# Shaping a minibinder against a DinB-like domain

The site on this bacterial DinB-like domain-containing protein posed a mixed chemical problem. Histidines and aromatic rings lay together on its helices, flanked by loops carrying charged side chains and exposed backbone. A 76-residue minibinder had to cover the nonpolar surface while satisfying the polar groups it shielded from water.

Target sequence: MDTHCKTIIWQQFGAAIDTLENAIVACPDDLWADRKKQPEFWAVVHHTVFWLDYYLSESANNFVPPAPFGLEELDPAGVLPERPYTKDELLKYLEHGRKKCRTTIEAMTDEQATRPYKFGRLDLSFGELLLYSMRHVQHGAAQLNLILRQTFDIPSPWIFKAKE

Starting binder sequence: GPKRTRPAINRIFQRFRRRMIAAVRAGYTKEEQQAIADEHFDEIEANLGPSFAYDFGLFVESLLTKTPDEILAVLQ

Every verdict on binding here came from a prediction, and the structures too were computed rather than measured.

## The flanking loops and the aromatic patch

The first mutant carried F13Y in binder helix 1, where the phenylalanine had rested on target P76 and A77. Our model suggested that the substitution had little effect on recognition, and the starting design was retained. Tyrosine covered the same residues, so its hydroxyl apparently added little.

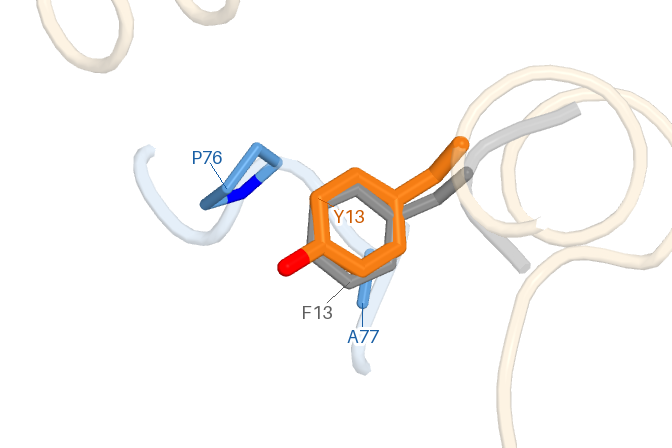
Binder F13Y beside target P76 and A77, with the old side chain gray, the new one orange and target residues blue. In every panel, a dashed line is a polar contact in that particular model; the text goes by what most predictions agree on, which may be fewer bonds.

K3V, in the binder's N-terminal loop, was paired with F41D in helix 2. The lysine had touched target V79, and the phenylalanine target R121. The model said the interface stayed about as strong, and neither was kept. Both new residues held the old partners, but the binder shifted, gaining contacts with target P76, F119 and R121 while its S51 lost packing and hydrogen bonds. Gains and losses may have canceled.

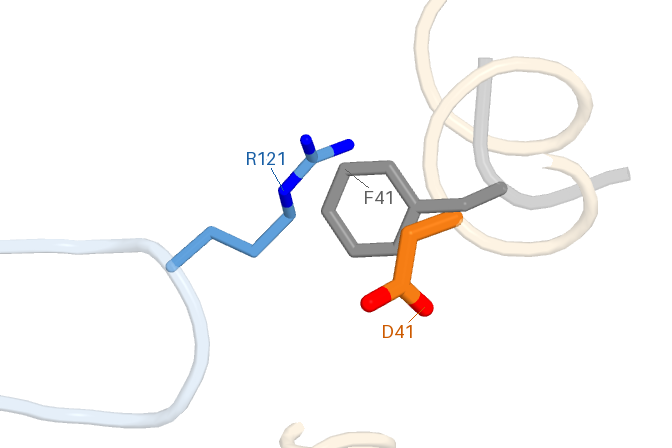
Binder F41D beside target R121.

T5N changed a loop residue lying against target G78 and V79, while Y54W enlarged a helix 3 ring that met target W51, Y54, F119 and G120. The predicted effect on binding was detrimental. Binder N5 hydrogen-bonded to the backbone of target A77, but binder N10 lost its own bond there, and the tryptophan missed target G120. Either substitution could have been responsible.

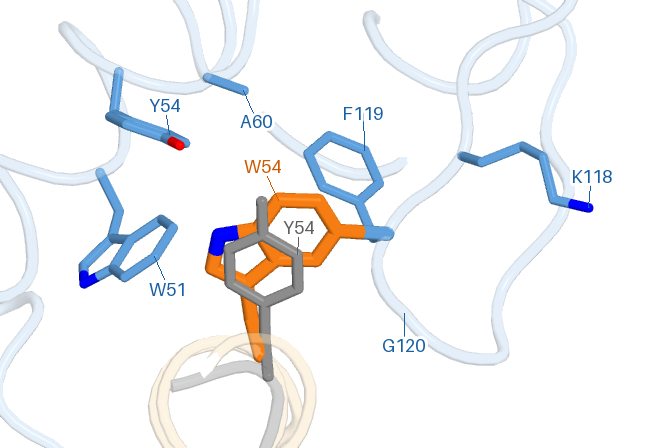
Binder Y54W among target W51, Y54, F119 and G120.

## Around the histidine cluster

N10Y in helix 1 came with S51G in helix 3. The asparagine had bonded to the backbone of target A77, and the serine had touched target W51 while hydrogen-bonding to target Y55 and H136. When modeled, the pair appeared to impair binding. Both replacements only grazed the target, so the missing hydrogen bonds were a likely cost.

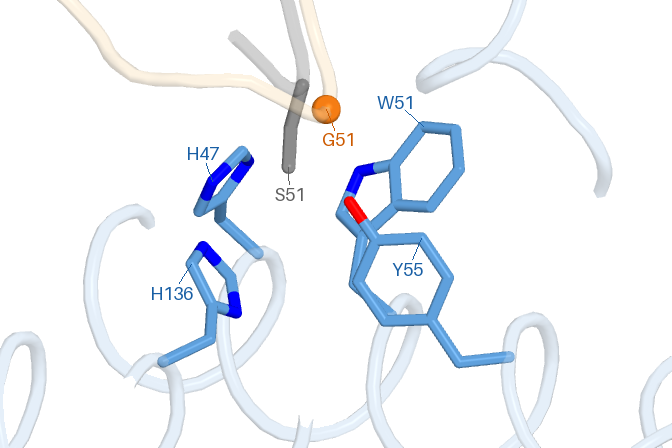
Binder S51G near target H47, W51, Y55 and H136.

F41L replaced the helix 2 ring lying against target R121, and G49D put a side chain on a loop residue that had no consistent partner. For this pair, predicted binding improved, and the mutant became the best design so far. Leucine still met target R121, while aspartate nestled against target H47 and H136 and hydrogen-bonded to both. A carboxylate is a good acceptor for histidine NH groups, which plausibly explained the gain, although neither substitution was tested alone.

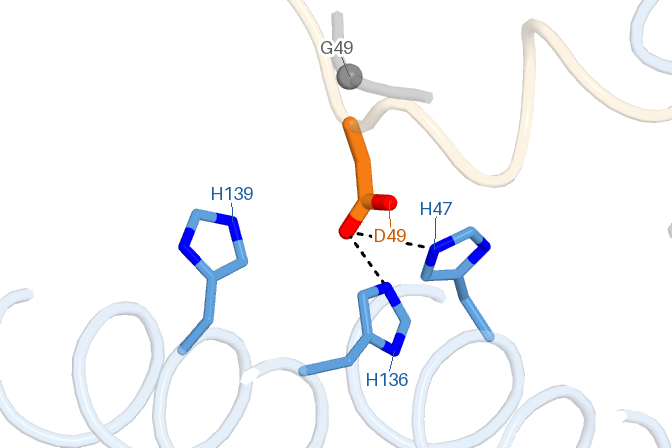
Binder G49D beside target H47, H136 and H139.

On that background, F13W enlarged the ring over target P76 and A77, and D55K reversed a helix 3 charge next to target W51 and L74. Under these substitutions, the computed affinity hardly moved, and neither was retained. Tryptophan kept the same partners. Lysine added hydrogen bonds to the backbone of target E73 and D75, but the extra contacts brought no evident net benefit.

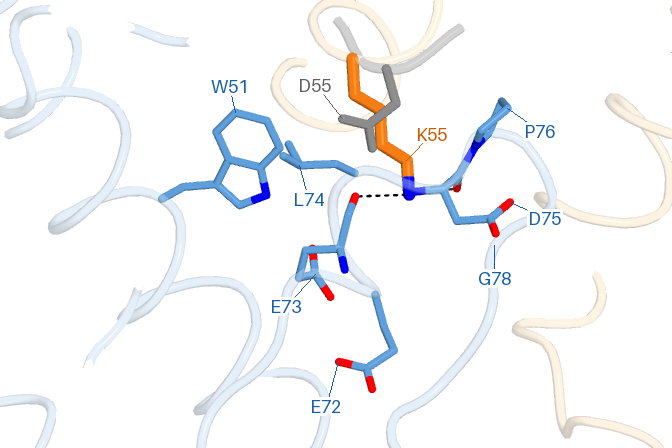
Binder D55K near target W51, E73, L74 and D75.

R4Q was combined with S51H. The loop arginine had formed a salt bridge with target E40 and lain against target R35 and L80, while the serine had bridged target Y55 and H136. Our model suggested that the pair severely hindered recognition. Glutamine bonded to target R35 and kept a backbone bond to target L80, but the salt bridge was gone. Histidine preserved the serine's hydrogen bonds and added packing, so the lost charge or a strained fit of the ring may have been to blame.

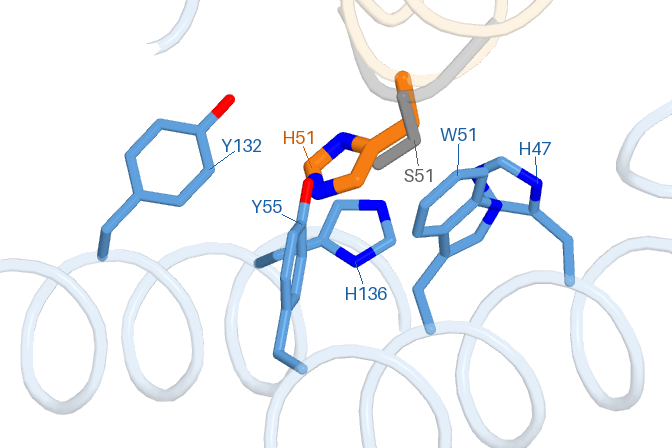
Binder S51H among target H47, W51, Y55, Y132 and H136.

F13Y, over target P76 and A77, was tried again with S51F, which replaced the same bridging serine. The model said this strengthened the interface, and both were carried forward. Tyrosine kept the old contacts, while binder F51 settled against target H47, H136, H139 and G140. Binder D49 reached target Q143 and binder F52 reached target P39 and V44, although helix 2 lost its salt bridges to target R121. Since F13Y alone had been neutral, this rearrangement around F51 was the likelier cause.

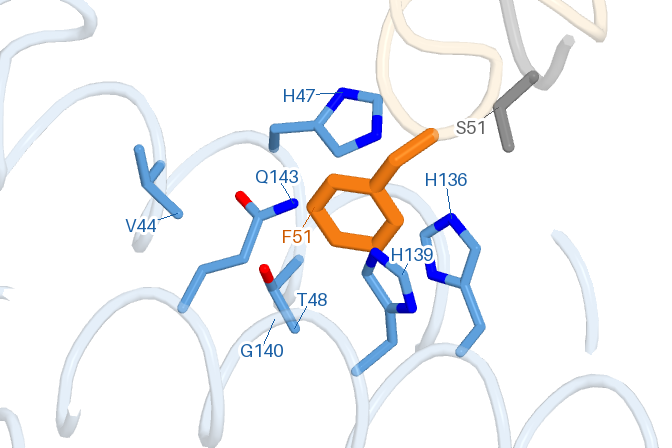
Binder S51F near target H47, H136, H139 and G140, with the old binder laid onto the new pose.

## Helix 3 and the surface around target W51

F51S reverted the ring lying on the target histidines, and D55A shortened an aspartate that now touched target F119. The effect on modeled binding was favorable, making this the best design so far. The binder shifted, recovering the serine's hydrogen bonds and the salt bridges from its D38 and D42 to target R121. Alanine sat on target W51 and L74, where a methyl group was probably cheaper to bury than a carboxylate, though its share was not isolated.

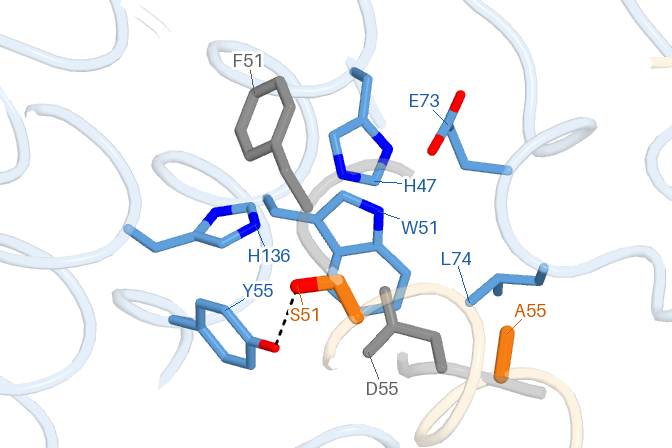
Binder F51S and D55A near target W51, Y55, L74 and H136, with the old binder laid onto the new pose.

S51G alone then removed the side chain bonded to target Y55 and H136. As modeled, it appeared to impair binding. Glycine made only glancing contacts, suggesting that the serine hydroxyl mattered in this arrangement. Glycine's flexibility may also have loosened the helix.

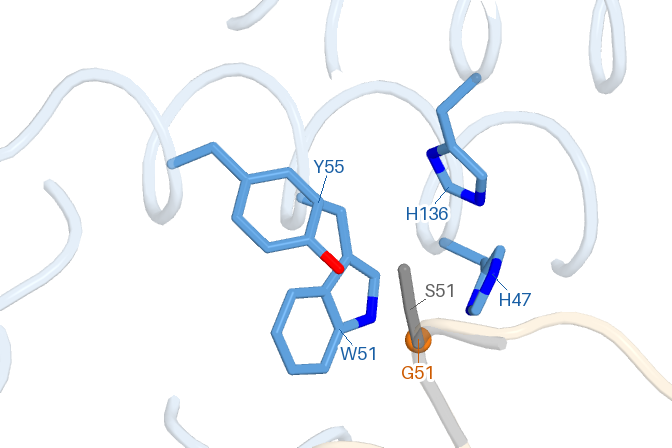
Binder S51G beside target H47, W51, Y55 and H136.

Y54V trimmed the binder tyrosine then resting on target W51, Y54, F119 and L122. In this case predicted binding improved, and the valine was kept. It gave up target Y54 but held the other partners, and binder L58 came against target F119. A compact nonpolar side chain may have let helix 3 fit more closely, consistent with the poorer showing of the tryptophan-containing mutant.

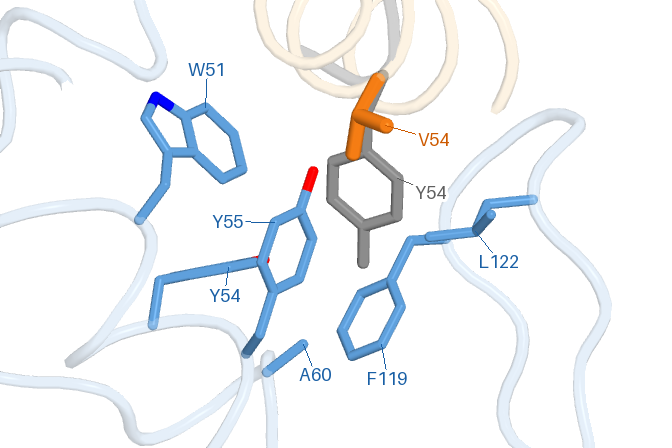
Binder Y54V among target W51, Y54, F119 and L122.

## The loop contacts and the central helix together

R4Y replaced the arginine paired with target E40, and S51F again replaced the serine bonded to target Y55 and H136. Under this pair, the expected affinity moved sharply downward. Tyrosine found no lasting contact, and binder K3 and T5 also let go of the target. Binder F51 lay on target W51, Y55, Y132 and H136 without hydrogen bonds, a different seat from its earlier one. Both the released loop and that placement could have contributed.

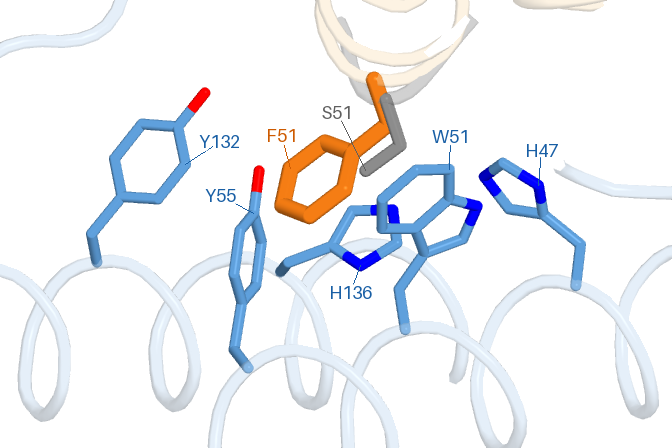
Binder S51F among target W51, Y55, Y132 and H136.

L41R changed the leucine against target R121, and F52Q the helix 3 ring against target H47. Our model suggested that together they hindered recognition. Arginine brought a like charge close to target R121, which lost its salt bridge with binder D38. Glutamine left the histidine for the backbone of target D75, and binder D49 lost some histidine contacts. Repulsion and lost ring packing were both plausible causes.

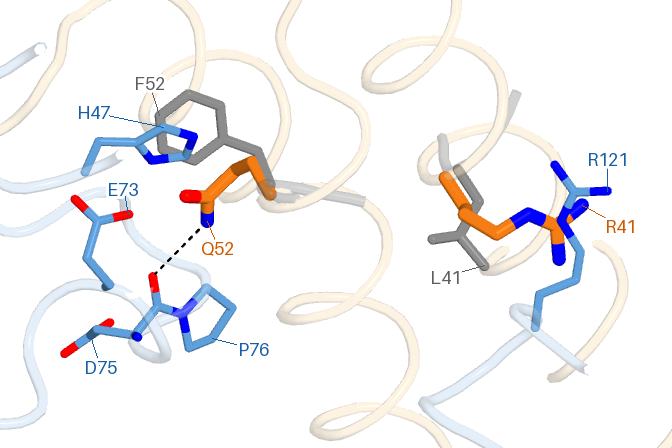
Binder F52Q and L41R with target H47, D75 and R121.

R4W exchanged the partner of target E40 for a large ring, while A55Q lengthened the residue on target W51 and L74. The model said the interface weakened. Tryptophan kept the backbone bond to target L80 but could form no salt bridge. Glutamine added a bond to the backbone of target D75, much as lysine had in a neutral mutant, so suspicion fell more on the missing arginine.

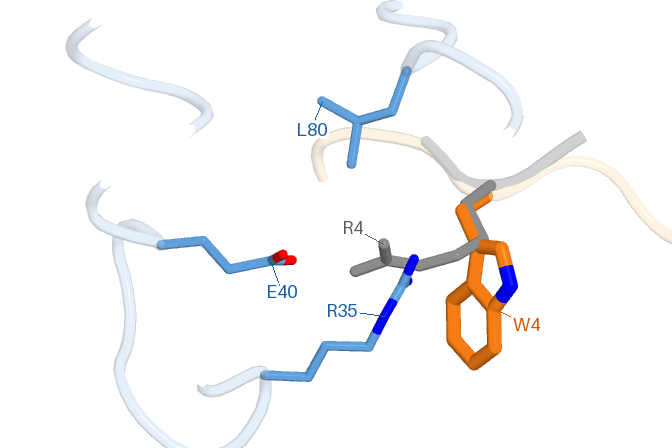
Binder R4W near target R35, E40 and L80.

F52Y and F56L altered two helix 3 rings, the first lying on target H47 and the second just brushing target P76. Their computed effect on binding was about neutral, and neither was adopted. Tyrosine kept the packing and added a hydrogen bond to target H47, leucine remained peripheral, and binder E61 paired with target K118. An aromatic ring at position 52 may have been sufficient.

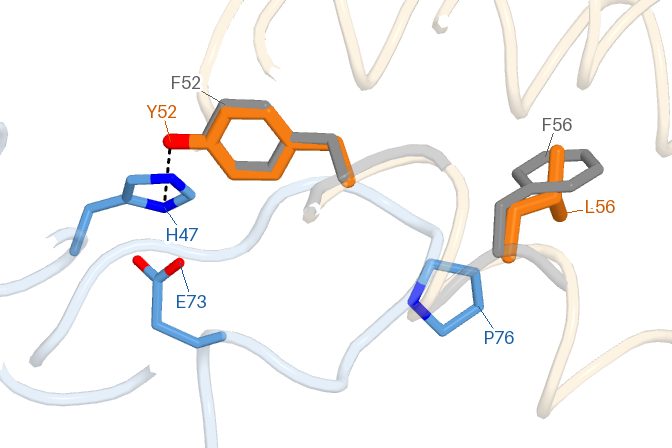
Binder F52Y and F56L with target H47, E73 and P76.

T5V and S51V each removed a hydroxyl, from the threonine on target G78 and V79 and from the serine bonded to target Y55 and H136. Once modeled, the pair appeared to impair binding greatly. The binder could not be placed reliably, so no contacts were available to explain the result.

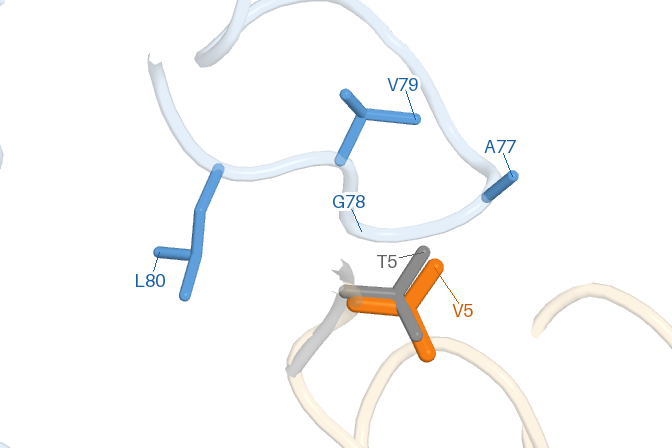
Binder T5V with target A77, G78, V79 and L80.

Y13V shrank the ring over target P76 and A77, and A55Y enlarged the alanine on target W51 and L74. Here predicted binding suffered badly. Valine scarcely reached its partners, and binder N10 lost its bond to target A77. The new tyrosine bonded to target Y54 and touched target L74 and F119, but left target W51. Poorer loop coverage, crowding under helix 3, or both could have been responsible.

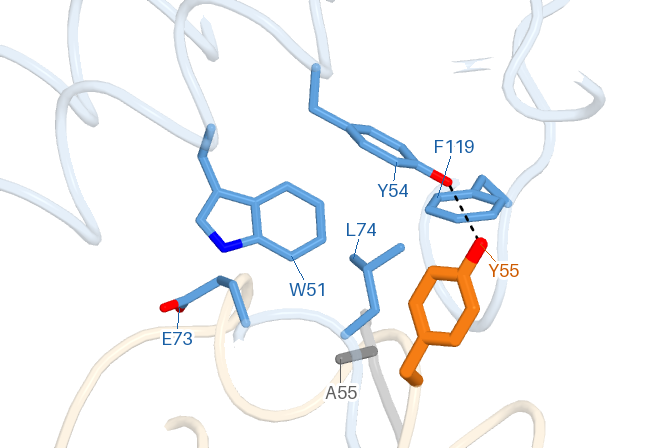
Binder A55Y among target W51, Y54, L74 and F119.

## The whole interface

The best design overall carried F13Y, F41L, G49D, Y54V and D55A, and its confidently predicted interface ranked far above that of the start.

Final binder sequence: GPKRTRPAINRIYQRFRRRMIAAVRAGYTKEEQQAIADEHLDEIEANLDPSFAVAFGLFVESLLTKTPDEILAVLQ

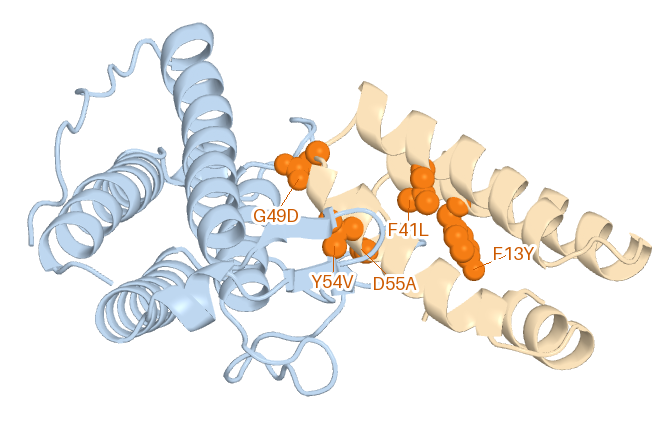
The final complex, with the target pale blue, the binder pale orange and side chains that differ from the start as orange spheres.

At the center, the predictions favored aspartate at binder position 49, bonding to target H47, H136 and H139, with serine at 51 and an aromatic ring at 52. Phenylalanine at 51 was favored only in one background, where it sat differently. Against target W51, they favored small nonpolar side chains, valine at binder position 54 and alanine at 55.

At the edges, they favored arginine at binder position 4 for target E40, threonine at 5 and asparagine at 10 along the neighboring target loop, and an aromatic ring at 13 over target P76 and A77. Target R121 was best met by binder L41 and the acidic D38, D42 and E45.

The clearest thing to avoid was glycine at binder position 51. On the less certain evidence of paired substitutions, the predictions also argued against losing the arginine at 4 or the rings at 13 and 52, placing a positive charge at 41, and using histidine or valine at 51, tryptophan at 54 or tyrosine at 55.